Design review: a nanobody against the helices of an archaeal prefoldin subunit alpha

A single aspartate, exposed on a helix and flanked by alanine, arginine, glutamate and threonine, is the most distinctive feature of this site. It belongs to prefoldin subunit alpha from Thermogymnomonas acidicola, part of a chaperone that holds unfolded proteins and passes them on for folding. The binder is a nanobody. Every structure and every effect on binding described here was computed by a structure prediction model that judged the interface; nothing was measured, and whether any of these designs binds is unknown.

Target sequence: MAGEEQVDVAEQIQYIKGLIDTTEAQIQVLSRALEDMIRARSILEDASLRSSKSLRVSIGAGIYVDAKLNLEEKVMVPIGSDTYIQESAEDAVKRLKSNEEEVKDSLGRLYAQRDELTIRYNNLLALVQASAQGR

Starting nanobody: QVQLVESGGGLVQAGGSLRLSCAASGITVGDISMAWYRQDPGKQRALVARIAPYDYIIYDDSVKGRFTISRDNAKNTVHLQMNSLKPEDTAVYYCNAIDSRRLENYWGQGTQVTVSS

Predicted structure:
Amino acid sequence: MAGEEQVDVAEQIQYIKGLIDTTEAQIQVLSRALEDMIRARSILEDASLRSSKSLRVSIGAGIYVDAKLNLEEKVMVPIGSDTYIQESAEDAVKRLKSNEEEVKDSLGRLYAQRDELTIRYNNLLALVQASAQGR
Amino acid sequence: QVQLVESGGGLVQAGGSLRLSCAASGITVGDISMAWYRQDPGKQRALVARIAPYDYIIYDDSVKGRFTISRDNAKNTVHLQMNSLKPEDTAVYYCNAIDSRRLENYWGQGTQVTVSS
Repeated sequence: MAGEEQVDVAEQIQYIKGLIDTTEAQIQVLSRALEDMIRARSILEDASLRSSKSLRVSIGAGIYVDAKLNLEEKVMVPIGSDTYIQESAEDAVKRLKSNEEEVKDSLGRLYAQRDELTIRYNNLLALVQASAQGR
Repeated sequence: QVQLVESGGGLVQAGGSLRLSCAASGITVGDISMAWYRQDPGKQRALVARIAPYDYIIYDDSVKGRFTISRDNAKNTVHLQMNSLKPEDTAVYYCNAIDSRRLENYWGQGTQVTVSS
């Protein structure tokens, strides 16, 4: 019986590890999306780029041209399914702030889930180790 | 190597305040979930508050509005500000750190909080 119980716990350990790995993958995807959103919002909010500062833009073959961002006109914002809308930079910032909060909330829930699974994983691992020492 | 050291516990009158601190070494508190748990005699440890990355915070319903978890990344510490304390808050409080990427969790030694009526 101890051997069968230990095998059942070992199977539970592997299952929990799989859930942790899946949760970690979801965290990684959302974390990259959040970083992209923050970077885009920082550009849209940068006062120096609104005040005529030029950027150098690569056009290939090591050739750069000077360009200015036109942030006083509408920007193209993705809304899903390869669909874009045009809206002011101010409205795009509001959209990004709202999306960032939603992603942060989702990340928080995923971290809490991963934390719970990690504690359960370590509790099960301790059970197996105690049983092995008892033999 | 990883150490969590709690401080700030003690005896306080009901309605009073305490601030618990957890000093961490061997890990960076800003990169992982940090939490405070409490343990009543004869019971398992129960979550009081958790602060996850991106400052996602969870409170037990019994402390919501009275306790505040926070972290100071510069000092590598986590705090629990405990206000409006009740005799029911009497327990040993433990700092917890969870490193899910390494599949590890760590506990401090605990600090006693006693609230007298």

Residues are numbered sequentially along each chain as shown. The aspartate is the target's D115. In the starting model three binder residues met it: S33 in CDR1 by a hydrogen bond, R50 in CDR2 by a salt bridge, and I98 in CDR3 by packing, which also took in the target's T118 and I119. Further along CDR2, P53, Y54 and Y56 covered the target's Y111, L107 and G108. Further along CDR3, S100 bonded to R114 and T118, R101 paired with E24, L103 sat among K17, I20 and Y121, and N105 bonded to N122. The starting nanobody was the first current lead.

1. The first variant was Y54F + E104Y. Y54, in CDR2, lay against the target's L34, L107 and Y111, while E104, in CDR3, only grazed T118 and N122. The variant scored below the current lead, which stayed in place. The model did not settle on a reliable placement, so no new contacts can be read. Phenylalanine removes only a hydroxyl and tyrosine swaps an acid for a ring, but the two effects cannot be separated here.

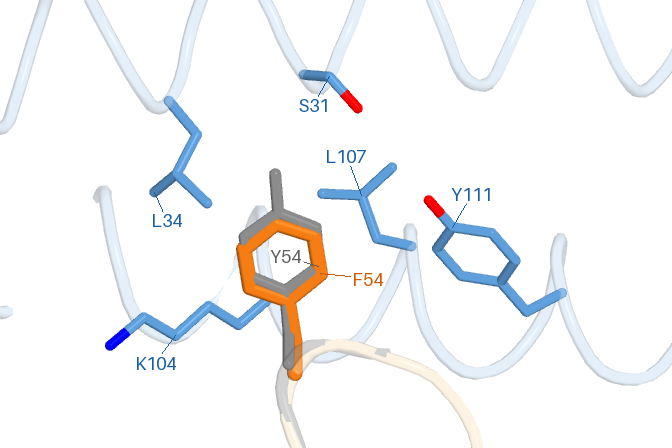
Close-up of Y54F, old side chain gray and new one orange, with the target's S31, L34, K104, L107 and Y111 in blue. Throughout, dashed lines are the polar contacts of just the one model drawn; the text counts only contacts that most of the models share.

2. The next variant carried one replacement at the same CDR2 position, Y54L, again starting from a tyrosine that lay against L34, L107 and Y111. The model called it level with the current lead, so the lead was kept. The leucine made only light contact with L34 and L107 and no longer reached Y111. Probably a greasy side chain of either shape was acceptable on this mostly nonpolar patch, even with less surface covered.

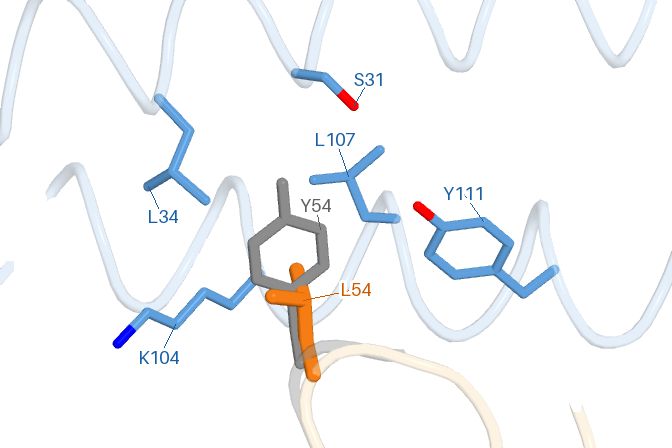
Close-up of Y54L with the target's S31, L34, K104, L107 and Y111.

3. S33I + I98L changed two residues that faced D115. S33 held it by a hydrogen bond; I98 packed against it and against T118 and I119. The predicted effect was strongly negative, and the current lead remained. No trustworthy placement came out of the model. Isoleucine put greasy bulk beside a charged group, which may have contributed, but this pair does not show how much either replacement cost.

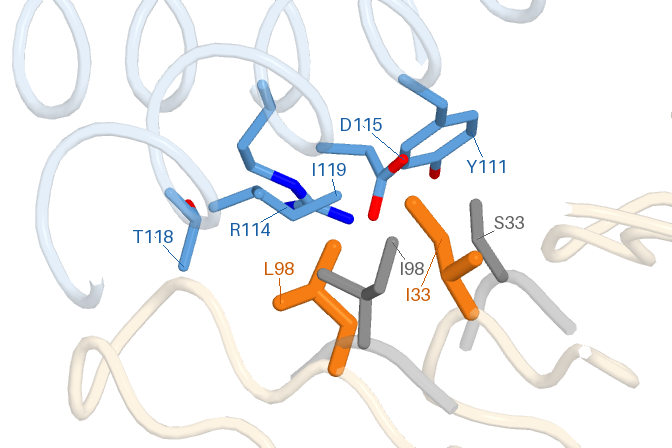
Close-up of S33I and I98L with the target's Y111, R114, D115, T118 and I119.

4. S33V tested the CDR1 position alone. The serine it replaced made a hydrogen bond to D115. By the model, this variant was far less likely to bind than the current lead, and it was not carried forward. Its placement was again unreliable, so the contacts offer no detail. The likely reason is that valine, like isoleucine, set a bulky nonpolar side chain against the aspartate's charge.

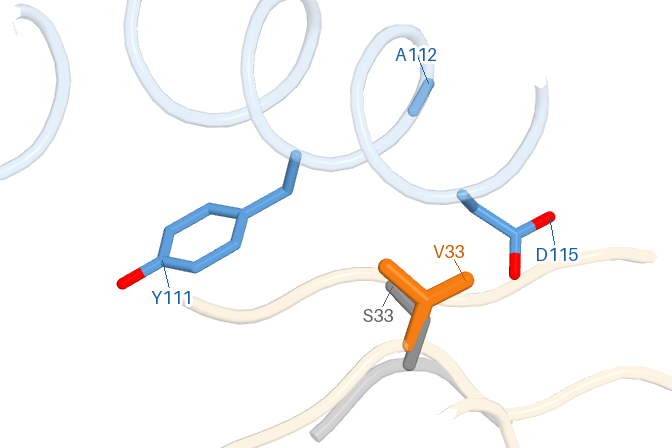
Close-up of S33V with the target's Y111, A112 and D115.

5. I98V shortened a CDR3 side chain by one carbon. The isoleucine had packed against D115, T118 and I119. The variant came out ahead in the prediction and became the current lead. Valine kept all three neighbors, so the contacts alone do not account for the gain; a slightly smaller side chain may simply have fitted the space better.

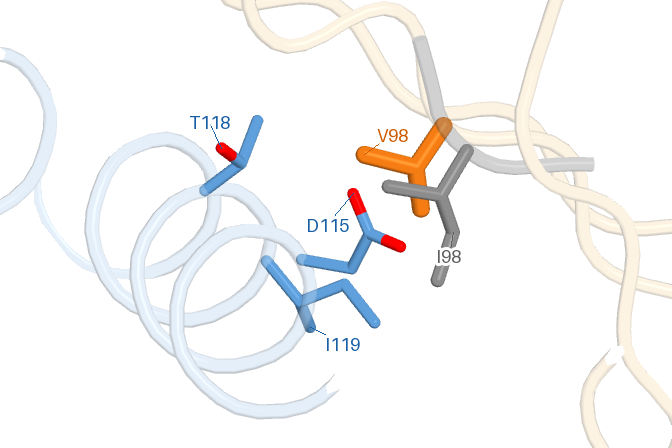
Close-up of I98V with the target's D115, T118 and I119.

6. R50I + N105K altered both ends of the interface. In the lead, R50 lay on A112 and D115 and formed salt bridges with D115 and E116; N105 packed against I119 and N122 and bonded to N122. Predicted affinity was essentially unchanged, and the lead was retained. The nanobody, however, had moved to a different placement. There I50 sat against A25 and V29, while K105 bonded to T22, T23 and the backbone of L19. The near tie therefore compares two ways of docking and says little about either residue in the original one.

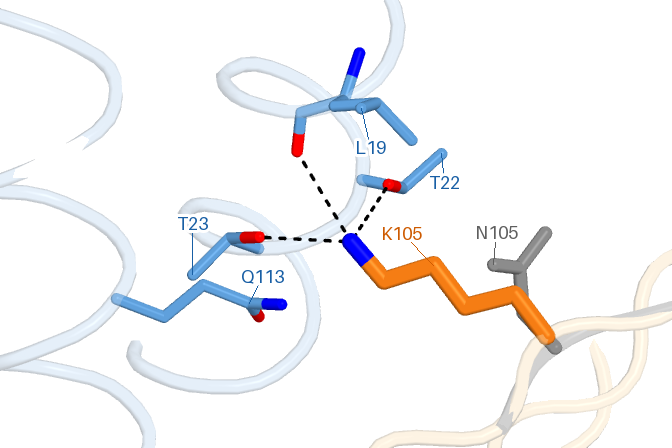
Close-up of N105K, the old binder laid onto the new placement, with the target's L19, T22, T23 and Q113.

7. I32V + N105Q paired a CDR1 residue that had no steady contact with the target and the CDR3 asparagine that packed against I119 and N122 and bonded to N122. This variant scored below the current lead, which carried on unchanged. V32 still had no steady contact. Q105 touched I119, N122 and N123 only lightly, and R50 lost its packing against A112 and D115. The longer amide may have fitted poorly, though the pair leaves the blame undivided.

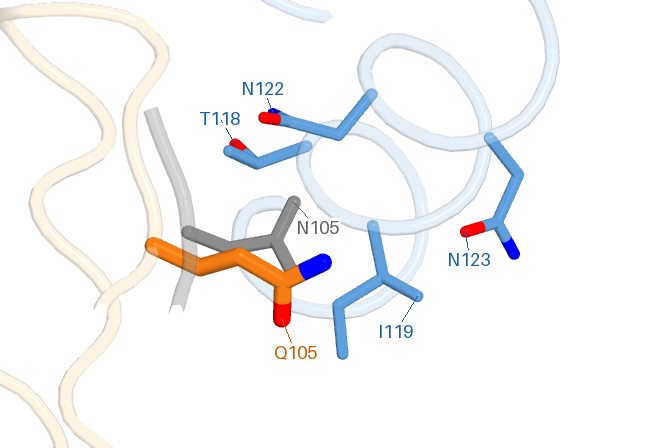
Close-up of N105Q with the target's T118, I119, N122 and N123.

8. N96M + N105D put a longer, greasy side chain where N96 had only brushed I119, and an acid where N105 had packed against I119 and N122 and bonded to N122. The model rated the variant less likely to bind, and the lead was not replaced. M96 now packed against I119, and D105 kept the bond to N122 but not the packing there. These contacts do not clearly explain the drop; the added negative charge is one possible factor.

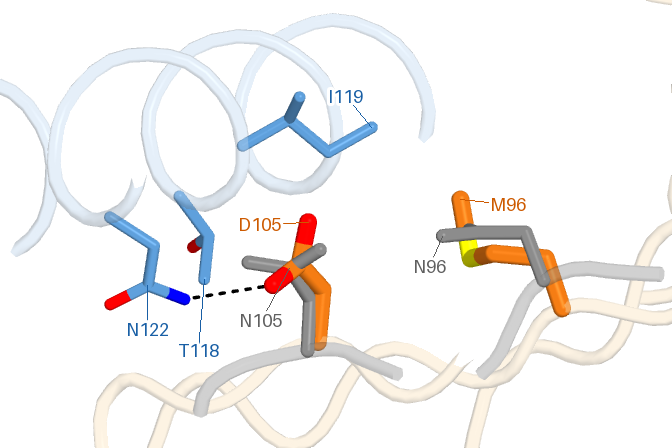
Close-up of N96M and N105D with the target's T118, I119 and N122.

9. S33F + D99P joined the CDR1 serine, bonded to D115, with a CDR3 aspartate that had no steady contact. Predicted affinity decreased sharply, and the lead stood. The model gave no dependable placement. A large aromatic ring beside D115 would plausibly be unwelcome, in line with the other bulky nonpolar side chains tried there, but proline can also stiffen a loop, and its share is unknown.

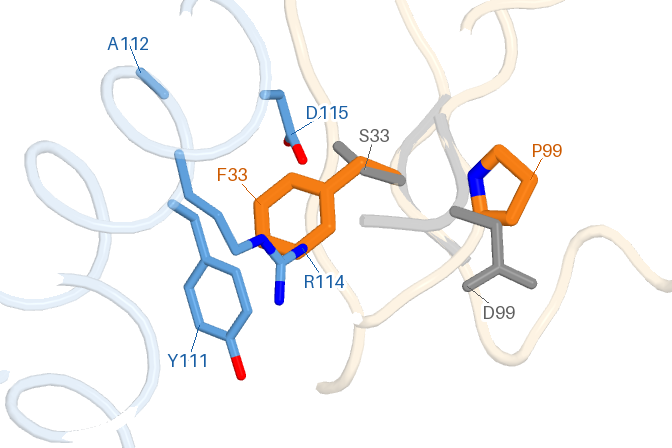
Close-up of S33F and D99P, the variant laid onto the earlier design's placement, with the target's Y111, A112, R114 and D115.

10. N105Q was then made alone. As before, the asparagine packed against I119 and N122 and bonded to N122. The variant fell behind the current lead in the prediction and was set aside. Q105 still packed against both residues, but its hydrogen bond went to N123 instead. With the amide unchanged, the extra length is the likely cause: it appears to have carried the polar end past its former partner.

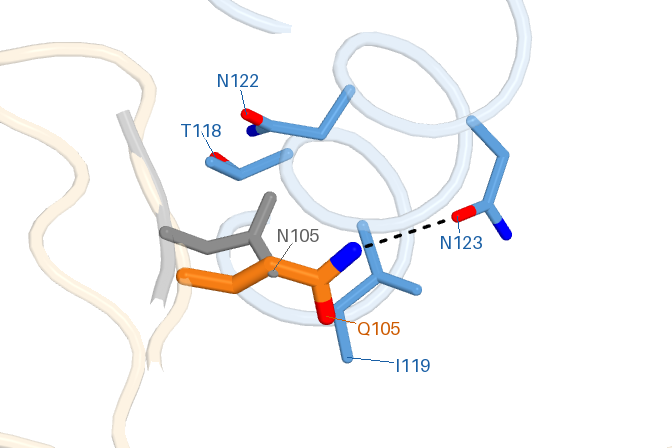
Close-up of N105Q with the target's T118, I119, N122 and N123.

11. I58L exchanged one greasy side chain for another of equal size at the edge of CDR2, where I58 had packed against G108 and R109. The prediction showed no real difference, and the current lead was kept. L58 made only slight contact with G108 and A112. This edge contact probably contributed little, since thinning it cost nothing visible.

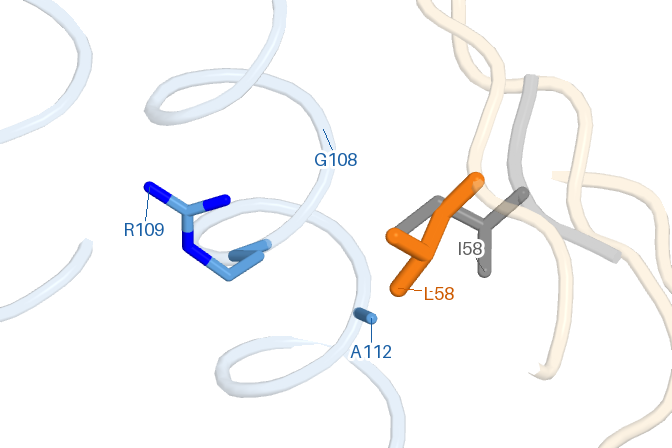
Close-up of I58L with the target's G108, R109 and A112.

12. P53L + Y54L placed two leucines side by side in CDR2. In the lead P53 packed against Y111, and Y54 by then only skimmed it. The variant scored above the current lead and took its place. L53 kept its packing on Y111, and L54 packed against both L107 and Y111. Nearby, A52 moved its contact from Y111 to A112, and S100 lost its bond to R114. Two flexible greasy side chains may have covered this patch more fully; the gain belongs to the pair, as P53L was not tried alone.

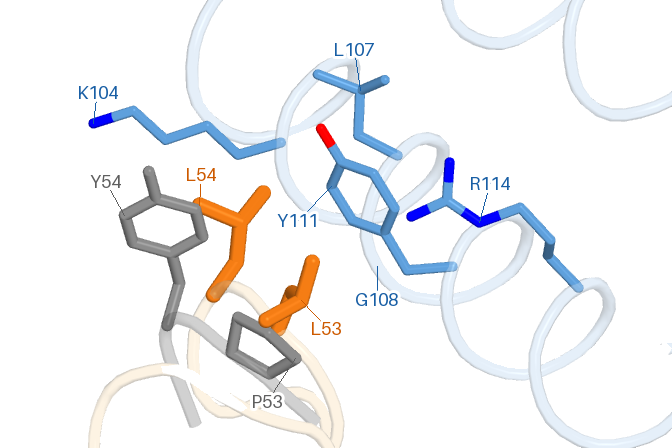
Close-up of P53L and Y54L, the old binder laid onto the new placement, with the target's K104, L107, G108, Y111 and R114.

13. A52L + S100G enlarged a small CDR2 residue that packed against A112 and stripped the side chain from S100, which packed against R114 and bonded to D115 and T118. The predicted effect was negative and large, and the lead held. L52 gained contact with G108 and Y111, but G100 only grazed its surroundings. R50 lost its packing on A112 and its salt bridge with E116, and Y37 left I119. Losing the serine's hydroxyl is a plausible part of the cost, alongside the bulk added at 52.

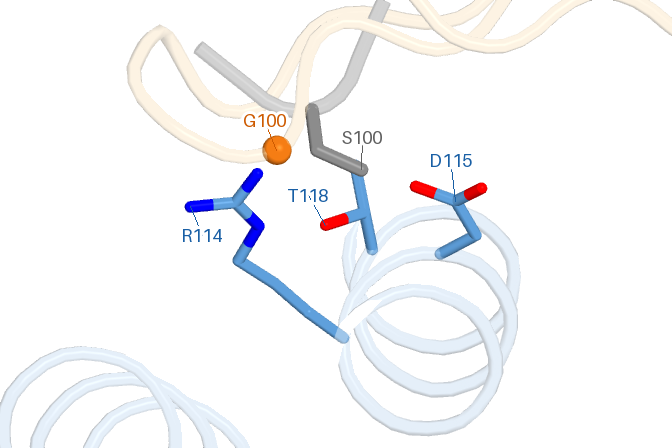
Close-up of S100G with the target's R114, D115 and T118.

14. S33I + S100G changed two serines that both bonded to D115; S100 also bonded to T118 and packed against R114. By the model this variant was much less likely to bind, so the current lead continued. No placement was reliable enough to describe. Greasy bulk at 33 and a missing hydroxyl at 100 could each have hurt, and the result does not divide the loss between them.

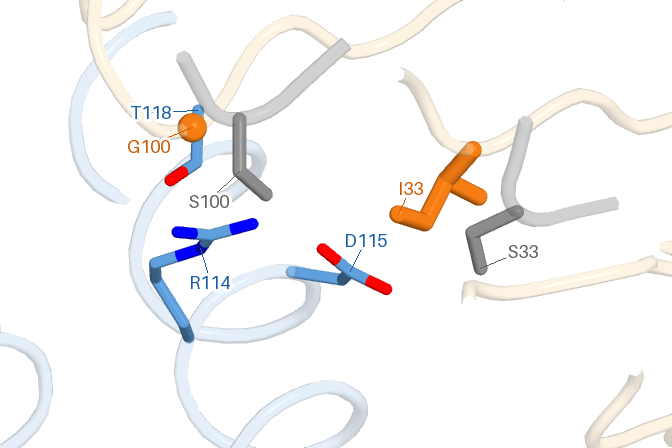
Close-up of S33I and S100G with the target's R114, D115 and T118.

15. Y56D replaced a CDR2 tyrosine that packed against G108, R109 and A112. The variant came out far behind in the prediction and was dropped. D56 kept only G108. A52 lost A112, and both L53 and L54 lost Y111, while W107 picked up I119. The likely reason is plain: a small charged side chain could not replace the broad aromatic surface.

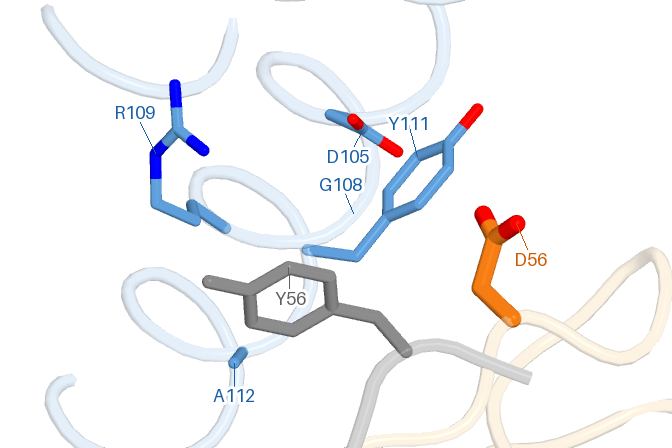
Close-up of Y56D with the target's D105, G108, R109, Y111 and A112.

16. S33G + R101S removed bulk at two loop positions. S33 bonded to D115 and packed against it; R101 had no steady contact in the current lead. Predicted affinity increased, and the variant became the current lead. G33 only grazed D115, S101 still touched nothing steadily, and A52 regained Y111 while keeping A112. Glycine adds no greasy bulk beside the aspartate, which may be why losing this hydrogen bond was tolerated, but the gain cannot be assigned to either replacement.

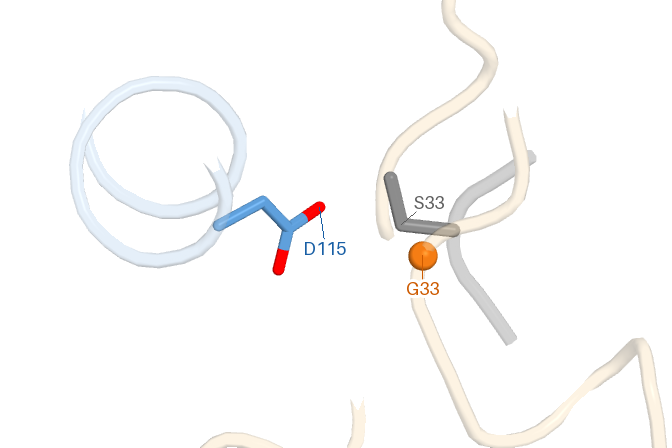
Close-up of S33G with the target's D115.

17. V98N + S100Y changed two neighboring contact points in CDR3. V98 packed against D115, T118 and I119; S100 packed against R114 and bonded to D115 and T118. The variant scored below the current lead, which remained. N98 gained a bond to D115 but lost I119. Y100 packed against I20, E24 and R114 without the serine's bonds, and L103 lost K17, I20 and Y121. The large ring may have displaced L103, though the polar residue at 98 could also have contributed.

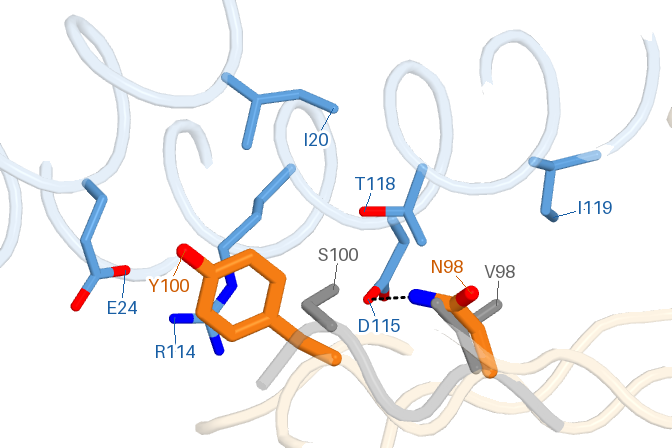
Close-up of V98N and S100Y with the target's I20, E24, R114, D115, T118 and I119.

18. V98M lengthened the same valine, which packed against D115, T118 and I119. The predicted effect was negative, and the lead was not displaced. M98 kept all three neighbors, and L103 and N105 gained contacts with T118 and N122. Against that, S100 lost its bond to T118 and N105 its packing on I119. A longer side chain probably disturbed the neighboring loop.

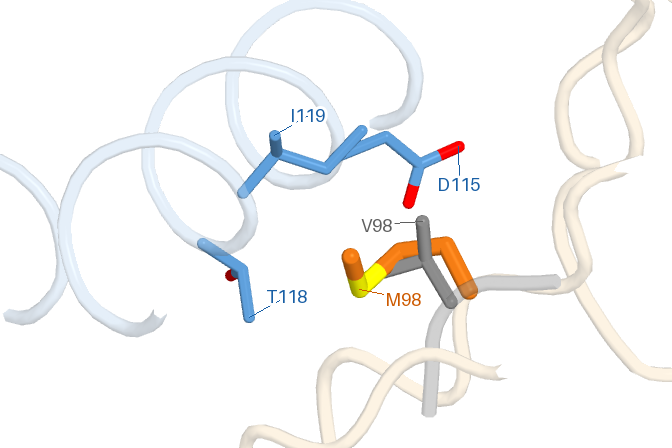
Close-up of V98M with the target's D115, T118 and I119.

The overall best was therefore the variant from paragraph 16, carrying S33G, P53L, Y54L, I98V and R101S. It was predicted to bind far better than the starting nanobody, with a confidently modelled interface.

Best design: QVQLVESGGGLVQAGGSLRLSCAASGITVGDIGMAWYRQDPGKQRALVARIALLDYIIYDDSVKGRFTISRDNAKNTVHLQMNSLKPEDTAVYYCNAVDSSRLENYWGQGTQVTVSS

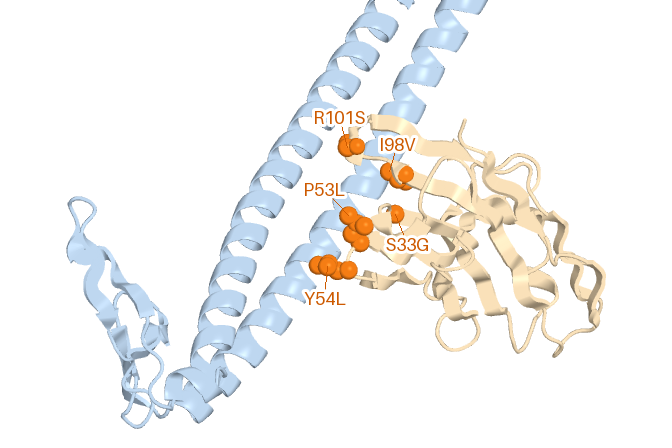
The whole complex, target pale blue and binder pale orange, with the side chains that differ from the start as orange spheres.

What this target wants, as far as the predictions favor anything, is a polar and charged grip on D115 with greasy cover on either side. In the best model R50 supplied the charge, pairing with D115 and E116; its only replacement came with a shifted placement, so its value was never isolated. S100 bonded to D115 and T118. Keeping that small hydroxyl is the safer choice, since glycine and tyrosine both accompanied losses, though always beside another replacement. At 33 the predictions favor something small: valine alone did badly, isoleucine and phenylalanine did badly in pairs, and glycine was accepted in a pair that gained.

At 98 a compact, branched, greasy side chain suited D115, T118 and I119. Valine was predicted to beat isoleucine, and methionine was worse than valine. Across Y111 and L107, leucines at 53 and 54 worked together, while leucine at 54 alone had made no difference. Y56 should stay broad and aromatic over G108, R109 and A112; aspartate there was costly. L103 filled the space among K17, I20 and Y121, and its backbone bonded to N122. It was never replaced, but it lost that packing when a tyrosine arrived at 100. At 105 asparagine remains the best supported choice: glutamine alone was worse, aspartate was worse in a pair, and lysine came with a different placement.

The things to avoid are greasy bulk facing D115, a charge in place of the ring at 56, and longer side chains at 98 or 105. New contacts are weak evidence by themselves, because several variants gained some and still fell behind in the prediction.